User: The target is bacterial integration host factor subunit alpha.

Target sequence: MNLSNLTRRELAEAIAERLGFSQSSCADIVDSVFDTMKQTLLAGEPIKIVHFGTFSVRSKSSRNGRNPRTGEAITIKKRQTVGFRPSRQLREEINR

Starting minibinder: HNLTPEERADQTMEEHLQVFEAGLEIIKEAALAEGDPEKAQGFIDQMVLLFGATMAKFQKMGKEFPKEGEKYMKLALEAFIKALKEVQ

A model of the two together, with the target as the first chain:
Amino acid sequence: MNLSNLTRRELAEAIAERLGFSQSSCADIVDSVFDTMKQTLLAGEPIKIVHFGTFSVRSKSSRNGRNPRTGEAITIKKRQTVGFRPSRQLREEINR
Amino acid sequence: HNLTPEERADQTMEEHLQVFEAGLEIIKEAALAEGDPEKAQGFIDQMVLLFGATMAKFQKMGKEFPKEGEKYMKLALEAFIKALKEVQ
Repeated sequence: MNLSNLTRRELAEAIAERLGFSQSSCADIVDSVFDTMKQTLLAGEPIKIVHFGTFSVRSKSSRNGRNPRTGEAITIKKRQTVGFRPSRQLREEINR
Repeated sequence: HNLTPEERADQTMEEHLQVFEAGLEIIKEAALAEGDPEKAQGFIDQMVLLFGATMAKFQKMGKEFPKEGEKYMKLALEAFIKALKEVQ
């Protein structure tokens, strides 16, 4: 699972400094929550949070590319990403 | 010190909540400091992923300790909604 702008290590270090916890303890907890999320989603289970939303694996479509040297068609393999779909209740709460 | 299984679960979930709340604040501050809207959205997406990961953990622990799991999932949701409103 990819963090957009902070790595797990950077996040754990900053948390440890803010809380006064050991870095290893914070790193263990950060790793534990993301590993649990990963294991759940890889098992094919969406993470549905009632009145909030759902995390799931999304597949991006394969795309046809072209060999620039020969012009032959090639297929670019699809990628899997984690997506979040907010519930109606959450959208209403945020926009209030 | 001999804690009951329920007391150990509560203590463990409280530690996870403290880490979640601090992590949420750190990422929120990065989002608010970011002037580029696309990069700021990246941090907001990271807040959502941290919340989902934390909830997945509380749901897993809540299978054995449902009272504690429900308590901490509610607290995490409340903290997340508050933080999300601050970056909107």

The structures and binding effects described here, however plausible, are computed rather than measured.

What do the binder substitutions H16V, M55R and Q59V do together?

Expert: The variant ranks far lower than the start, which remains the baseline. Originally, His16 rests on the target's Ile29, Met55 meets its Ile49, and Gln59 hydrogen-bonds to its Lys48 backbone. The variant cannot be placed reliably on the target. A charge beside nonpolar Ile49 may be costly, but no substitution can be blamed individually.

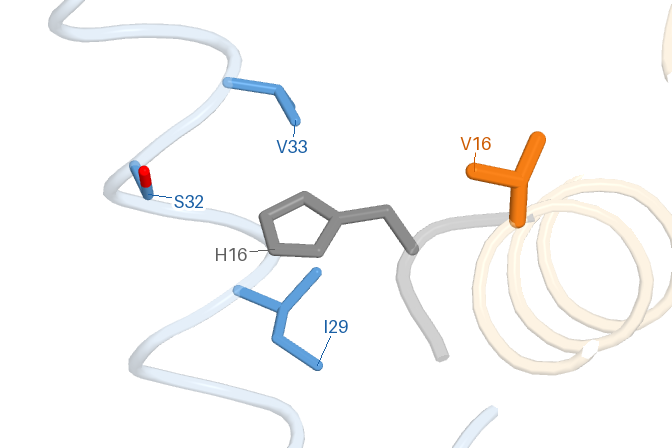
H16V overlaid on the baseline pose, with the old side chain gray, the new one orange, and target Ile29, Ser32 and Val33 blue. Here and below, any dashes link polar atoms that lie close in one sampled model; some don't hold up in repeat predictions, and the text doesn't count them.

User: What about I26V, in the first helix?

Expert: It ranks about level, so Ile26 stays. Isoleucine touches the target's Ala14 and Ile15, while the smaller valine meets its Leu11, Ala14 and Arg18, apparently an even trade.

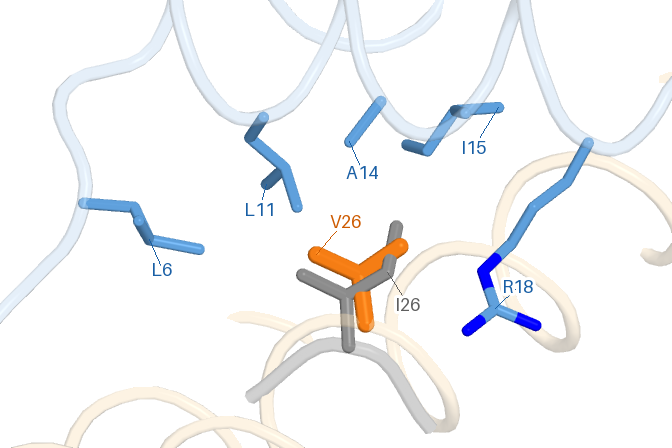
I26V beside target Leu6, Leu11, Ala14, Ile15 and Arg18.

User: And A22E, one turn earlier?

Expert: Predicted binding is essentially unchanged, and Ala22 stays. Glutamate keeps alanine's contacts with target Ile15 and Leu19 and adds a salt bridge to target Arg18. The cost of shedding water from the charges may cancel their attraction.

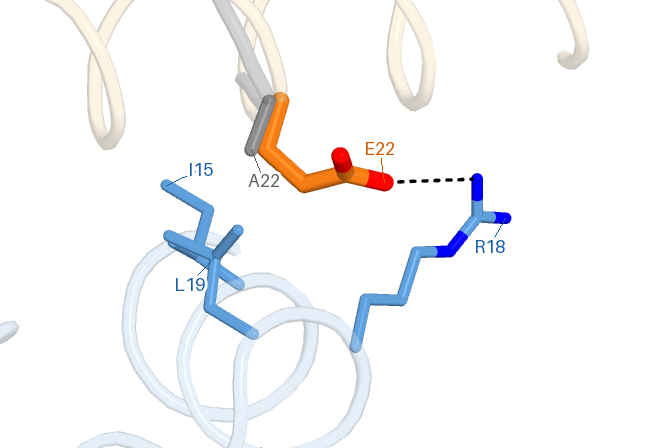
A22E with target Ile15, Arg18 and Leu19.

User: How do V19M, V48F and M55L fare?

Expert: They come out far behind in the prediction. Met19 adds target Cys26 to valine's partners, and Leu55 still meets target Ile49. However, Val48 sits against the target's Phe55 and Phe84, whereas Phe48 only grazes its Phe55 and Glu72. The ring may fit poorly, though its effect is not isolated.

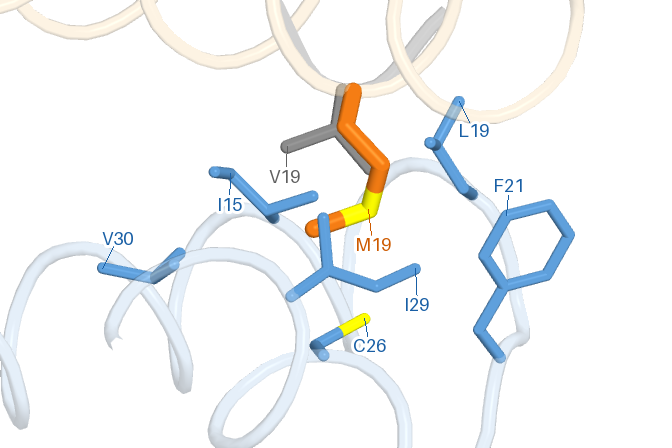
V19M among target Ile15, Leu19, Phe21, Cys26, Ile29 and Val30.

User: What does K60Y do in the second helix?

Expert: It scores about the same as the baseline and is not kept. Lysine and tyrosine both lean on target Thr36, so the ring finds no new partner.

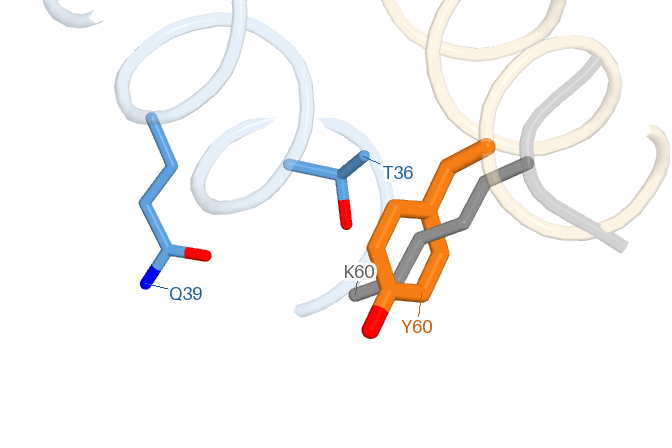
K60Y near target Thr36 and Gln39.

User: And V48I, in that same helix?

Expert: This is predicted to improve binding and becomes the baseline. Like valine, isoleucine lies against Phe55 and Phe84 on the target's strands. Its extra carbon probably fills the space by these rings more snugly while preserving the branched shape.

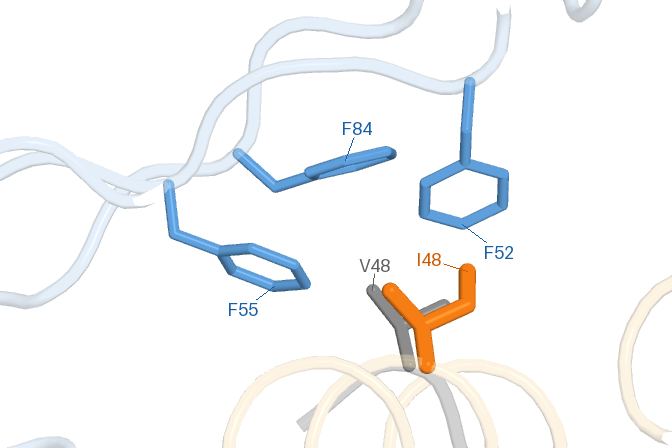
V48I with target Phe52, Phe55 and Phe84.

User: What happens with A22F?

Expert: It scores below the baseline. Phenylalanine retains target Ile15 and Leu19 and reaches target Arg18, and nearby binder residues gain contacts too. These additions do not explain the decline.

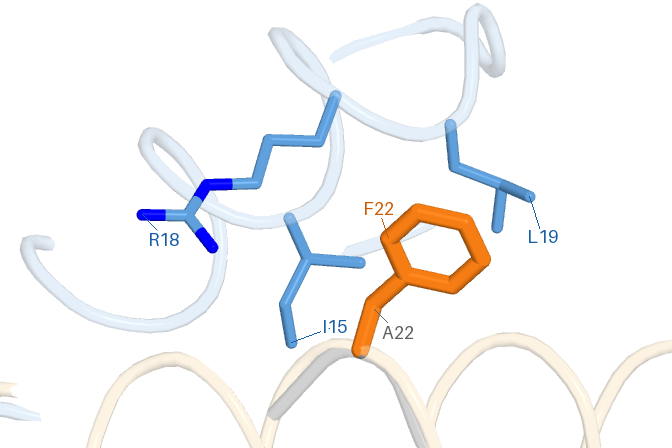
A22F beside target Ile15, Arg18 and Leu19.

User: How about A22S with I81E and L84V?

Expert: The combination is predicted to impair binding. Ser22 keeps alanine's partners, and position 81 has no lasting target contact before or after. Also in the third helix, Val84 loses leucine's light touch on target Leu90, and Lys85 loses its salt bridge to target Glu93. That helix may be held more loosely.

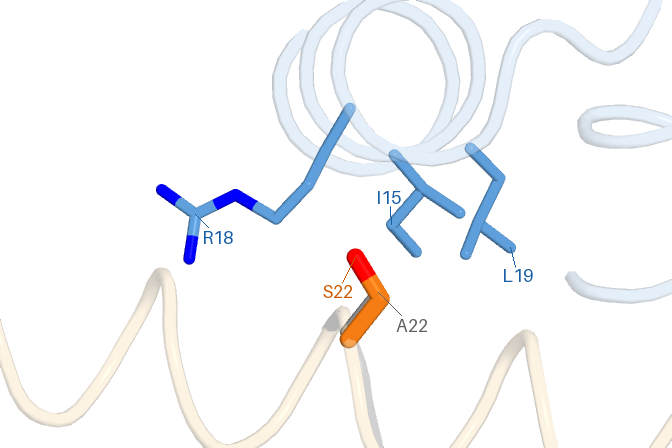
A22S next to target Ile15, Arg18 and Leu19.

User: What of V19S, K57R and Q59Y?

Expert: This variant ranks far lower, with no dependable bound arrangement. In the baseline, Val19 nestles among the target's Ile15, Phe21 and Ile29, while Lys57 and Gln59 hydrogen-bond to its Ser32 and Lys48 backbone, respectively. Small, polar serine seems ill suited to that oily patch, but the other substitutions could also contribute.

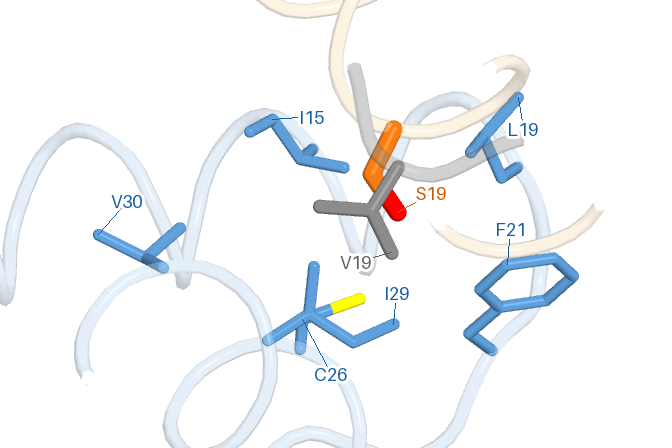
V19S amid target Ile15, Leu19, Phe21, Cys26, Ile29 and Val30.

User: And I26M alone?

Expert: It is predicted to destabilize the complex greatly. Methionine keeps target Ala14 but loses target Ile15, and the binder's distant Lys85 salt bridge disappears. Valine also gives up Ile15 without penalty, so the likelier explanation is that this site prefers a compact, branched side chain to a long, flexible one.

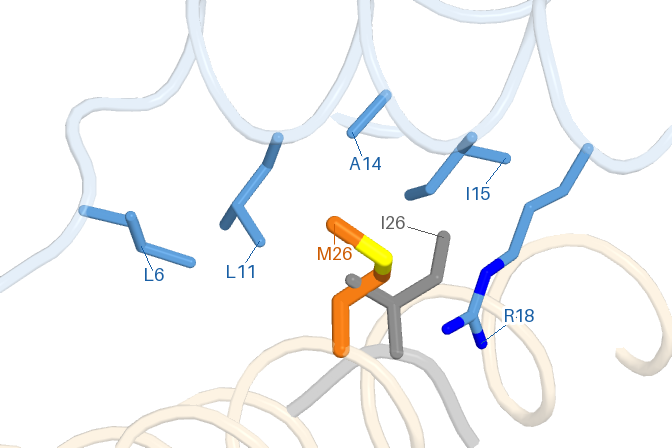
I26M with target Leu6, Leu11, Ala14, Ile15 and Arg18.

User: What do F43Y, L50K and K85T give?

Expert: They score far below the baseline. Tyr43 shifts from the target's Ser4 and Asn5 to its Asn5 and Leu6. Lys50 leaves target Phe34 for Leu11, and Thr85 cannot form the salt bridge to target Glu93. A charge among hydrophobic residues and the missing ion pair are both plausible costs.

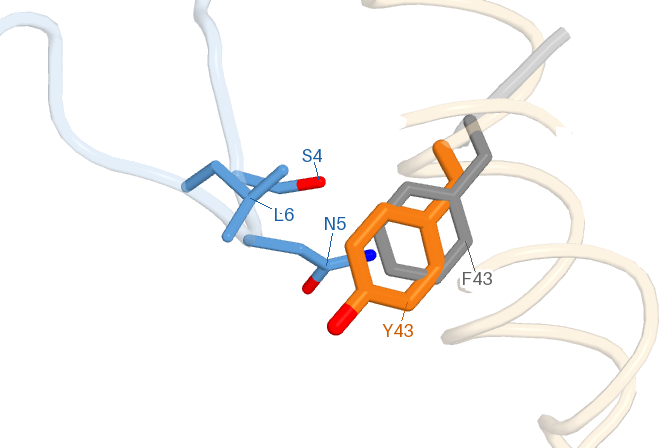
F43Y alongside target Ser4, Asn5 and Leu6.

User: How does the variant with V19I, F43N and I48M compare?

Expert: It comes out about even in the prediction, leaving the baseline in place. Ile19 adds target Cys26, Asn43 only brushes the target's N-terminal loop, and Met48 exchanges target Phe84 for Phe52. The binder's Gln59 gains hydrogen bonds while its Lys85 loses the salt bridge, so gains and losses may balance.

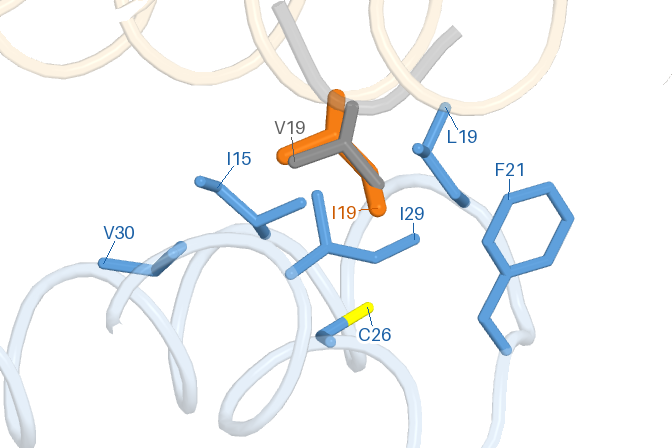
V19I among target Ile15, Leu19, Phe21, Cys26, Ile29 and Val30.

User: Suppose V19I comes with L49F and A56N?

Expert: That set is predicted to stabilize the complex, and all three carry forward. Ile19 trades target Phe21 for Cys26. Where Leu49 only skims the surface, Phe49 settles against target Met37, Phe55 and Val82. Asn56 gives up alanine's contact with Met37 but hydrogen-bonds to target Thr40, and binder Lys60 gains a salt bridge to target Glu45. Fuller packing and polar pairing may both help.

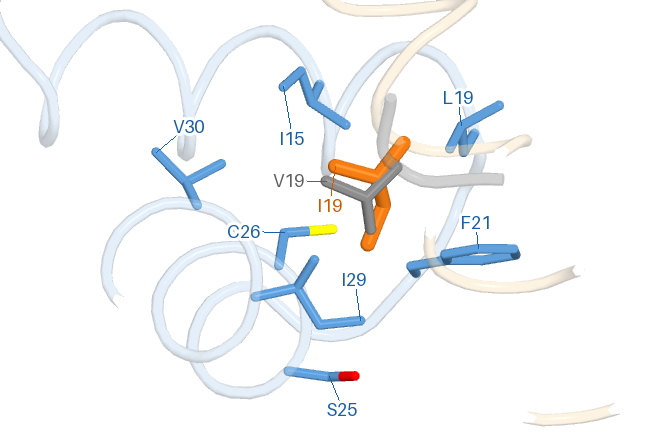
V19I with target Ile15, Leu19, Phe21, Ser25, Cys26, Ile29 and Val30.

User: What about G23I, I48Y and K60A?

Expert: They come out far behind in the prediction, and no trustworthy pose emerges. Gly23 lies just within reach of target Leu11 and Ile15, so isoleucine may crowd them. Tyrosine may be too bulky against target Phe55 and Phe84, and Ala60 cannot pair with target Glu45. Their separate effects are unknown.

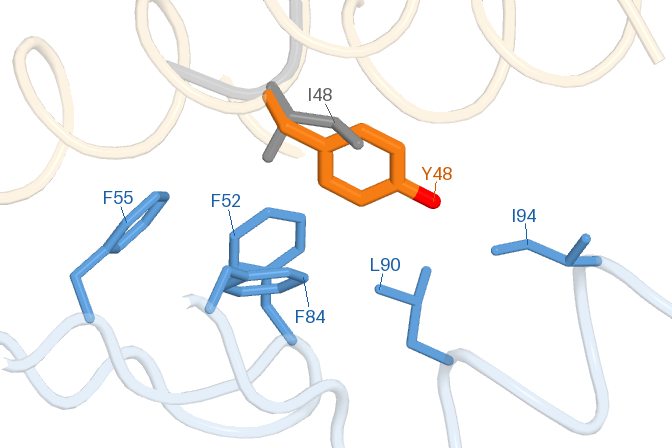
I48Y overlaid on the baseline pose, near target Phe52, Phe55, Phe84, Leu90 and Ile94.

User: And I19V, F43Y and F80I?

Expert: This variant ranks higher and becomes the baseline. Val19 releases target Cys26 but keeps Ile15 and Ile29, while Tyr43 touches target Ser4 as well as Asn5. Ile80 retains target Phe52, which the binder's Leu77, Ile81 and Leu84 now also contact. A smaller residue at 80 may let the third helix close around that ring, though the credit cannot be assigned.

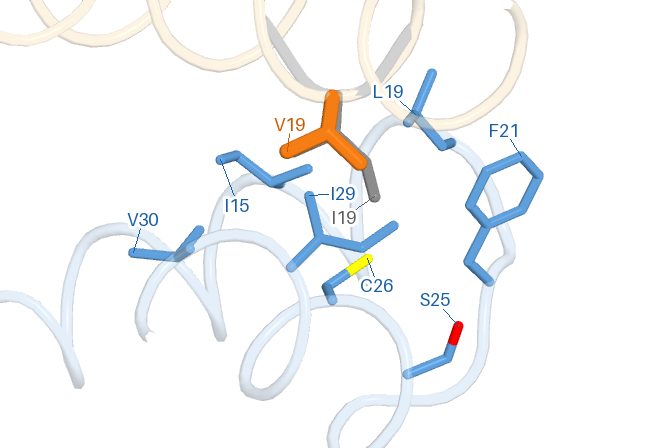
I19V beside target Ile15, Leu19, Phe21, Ser25, Cys26, Ile29 and Val30.

User: What follows from L50F, N56A and I81T?

Expert: They are predicted to impair binding, so the baseline stands. Phe50 reaches target Leu11 and Val33 in addition to Phe34. But Ala56 forfeits the hydrogen bond to target Thr40, and Thr81 leaves target Phe52 for Glu93. These losses may outweigh the added packing.

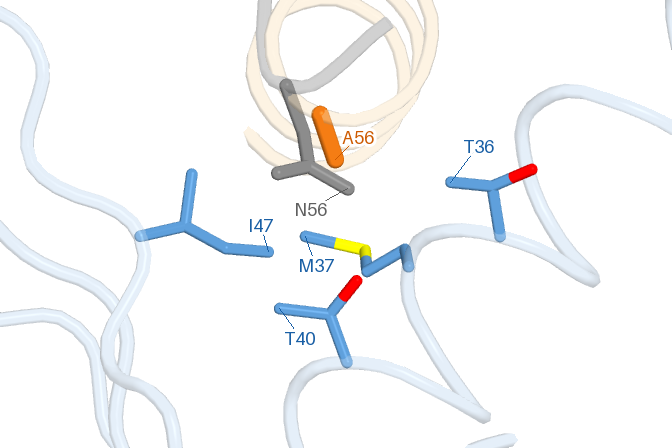
N56A with target Thr36, Met37, Thr40 and Ile47.

User: Which design ranks highest overall?

Expert: The one carrying F43Y, V48I, L49F, A56N and F80I. It scores far above the start, with a confidently predicted interface.

Its sequence: HNLTPEERADQTMEEHLQVFEAGLEIIKEAALAEGDPEKAQGYIDQMIFLFGATMNKFQKMGKEFPKEGEKYMKLALEAIIKALKEVQ

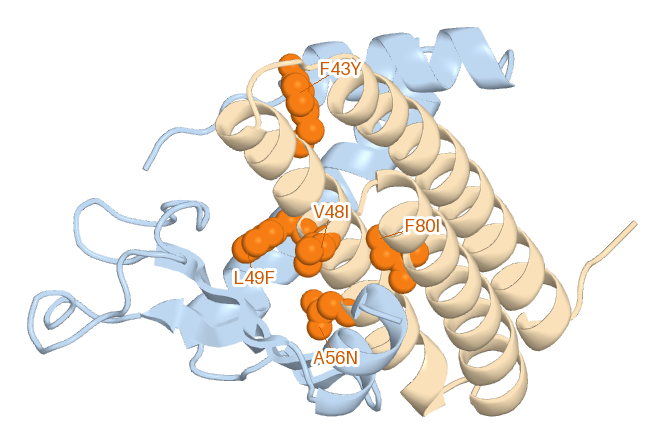
The whole final complex, with the target pale blue, the binder pale orange, and side chains differing from the start as orange spheres.

User: What does this target want from a binder?

Expert: The predictions favor a closely fitted hydrophobic face. On the first helix, that means valine or isoleucine at 19 and 26 against the target's helices, with alanine sufficient at 22. On the second, Ile48 and Phe49 cover the strands around target Phe55, Leu50 meets target Phe34, and Tyr43 lies along the N-terminal loop. On the third, aliphatic residues at 77, 80, 81 and 84 surround target Phe52.

The favored design also has polar partners: binder Asn56 and Lys57 hydrogen-bond to the target helix bearing Thr36 and Thr40, Gln59 meets the backbone of target Lys48, and binder Glu29, Lys60 and Lys85 pair with target Arg18, Glu45 and Glu93, respectively.

Single substitutions argue against methionine at binder position 26 and phenylalanine at 22. Combined ones suggest, less certainly, avoiding aromatic rings at 48, serine at 19, and positive charges at 50 or 55. Extra contacts alone do not ensure better predicted binding.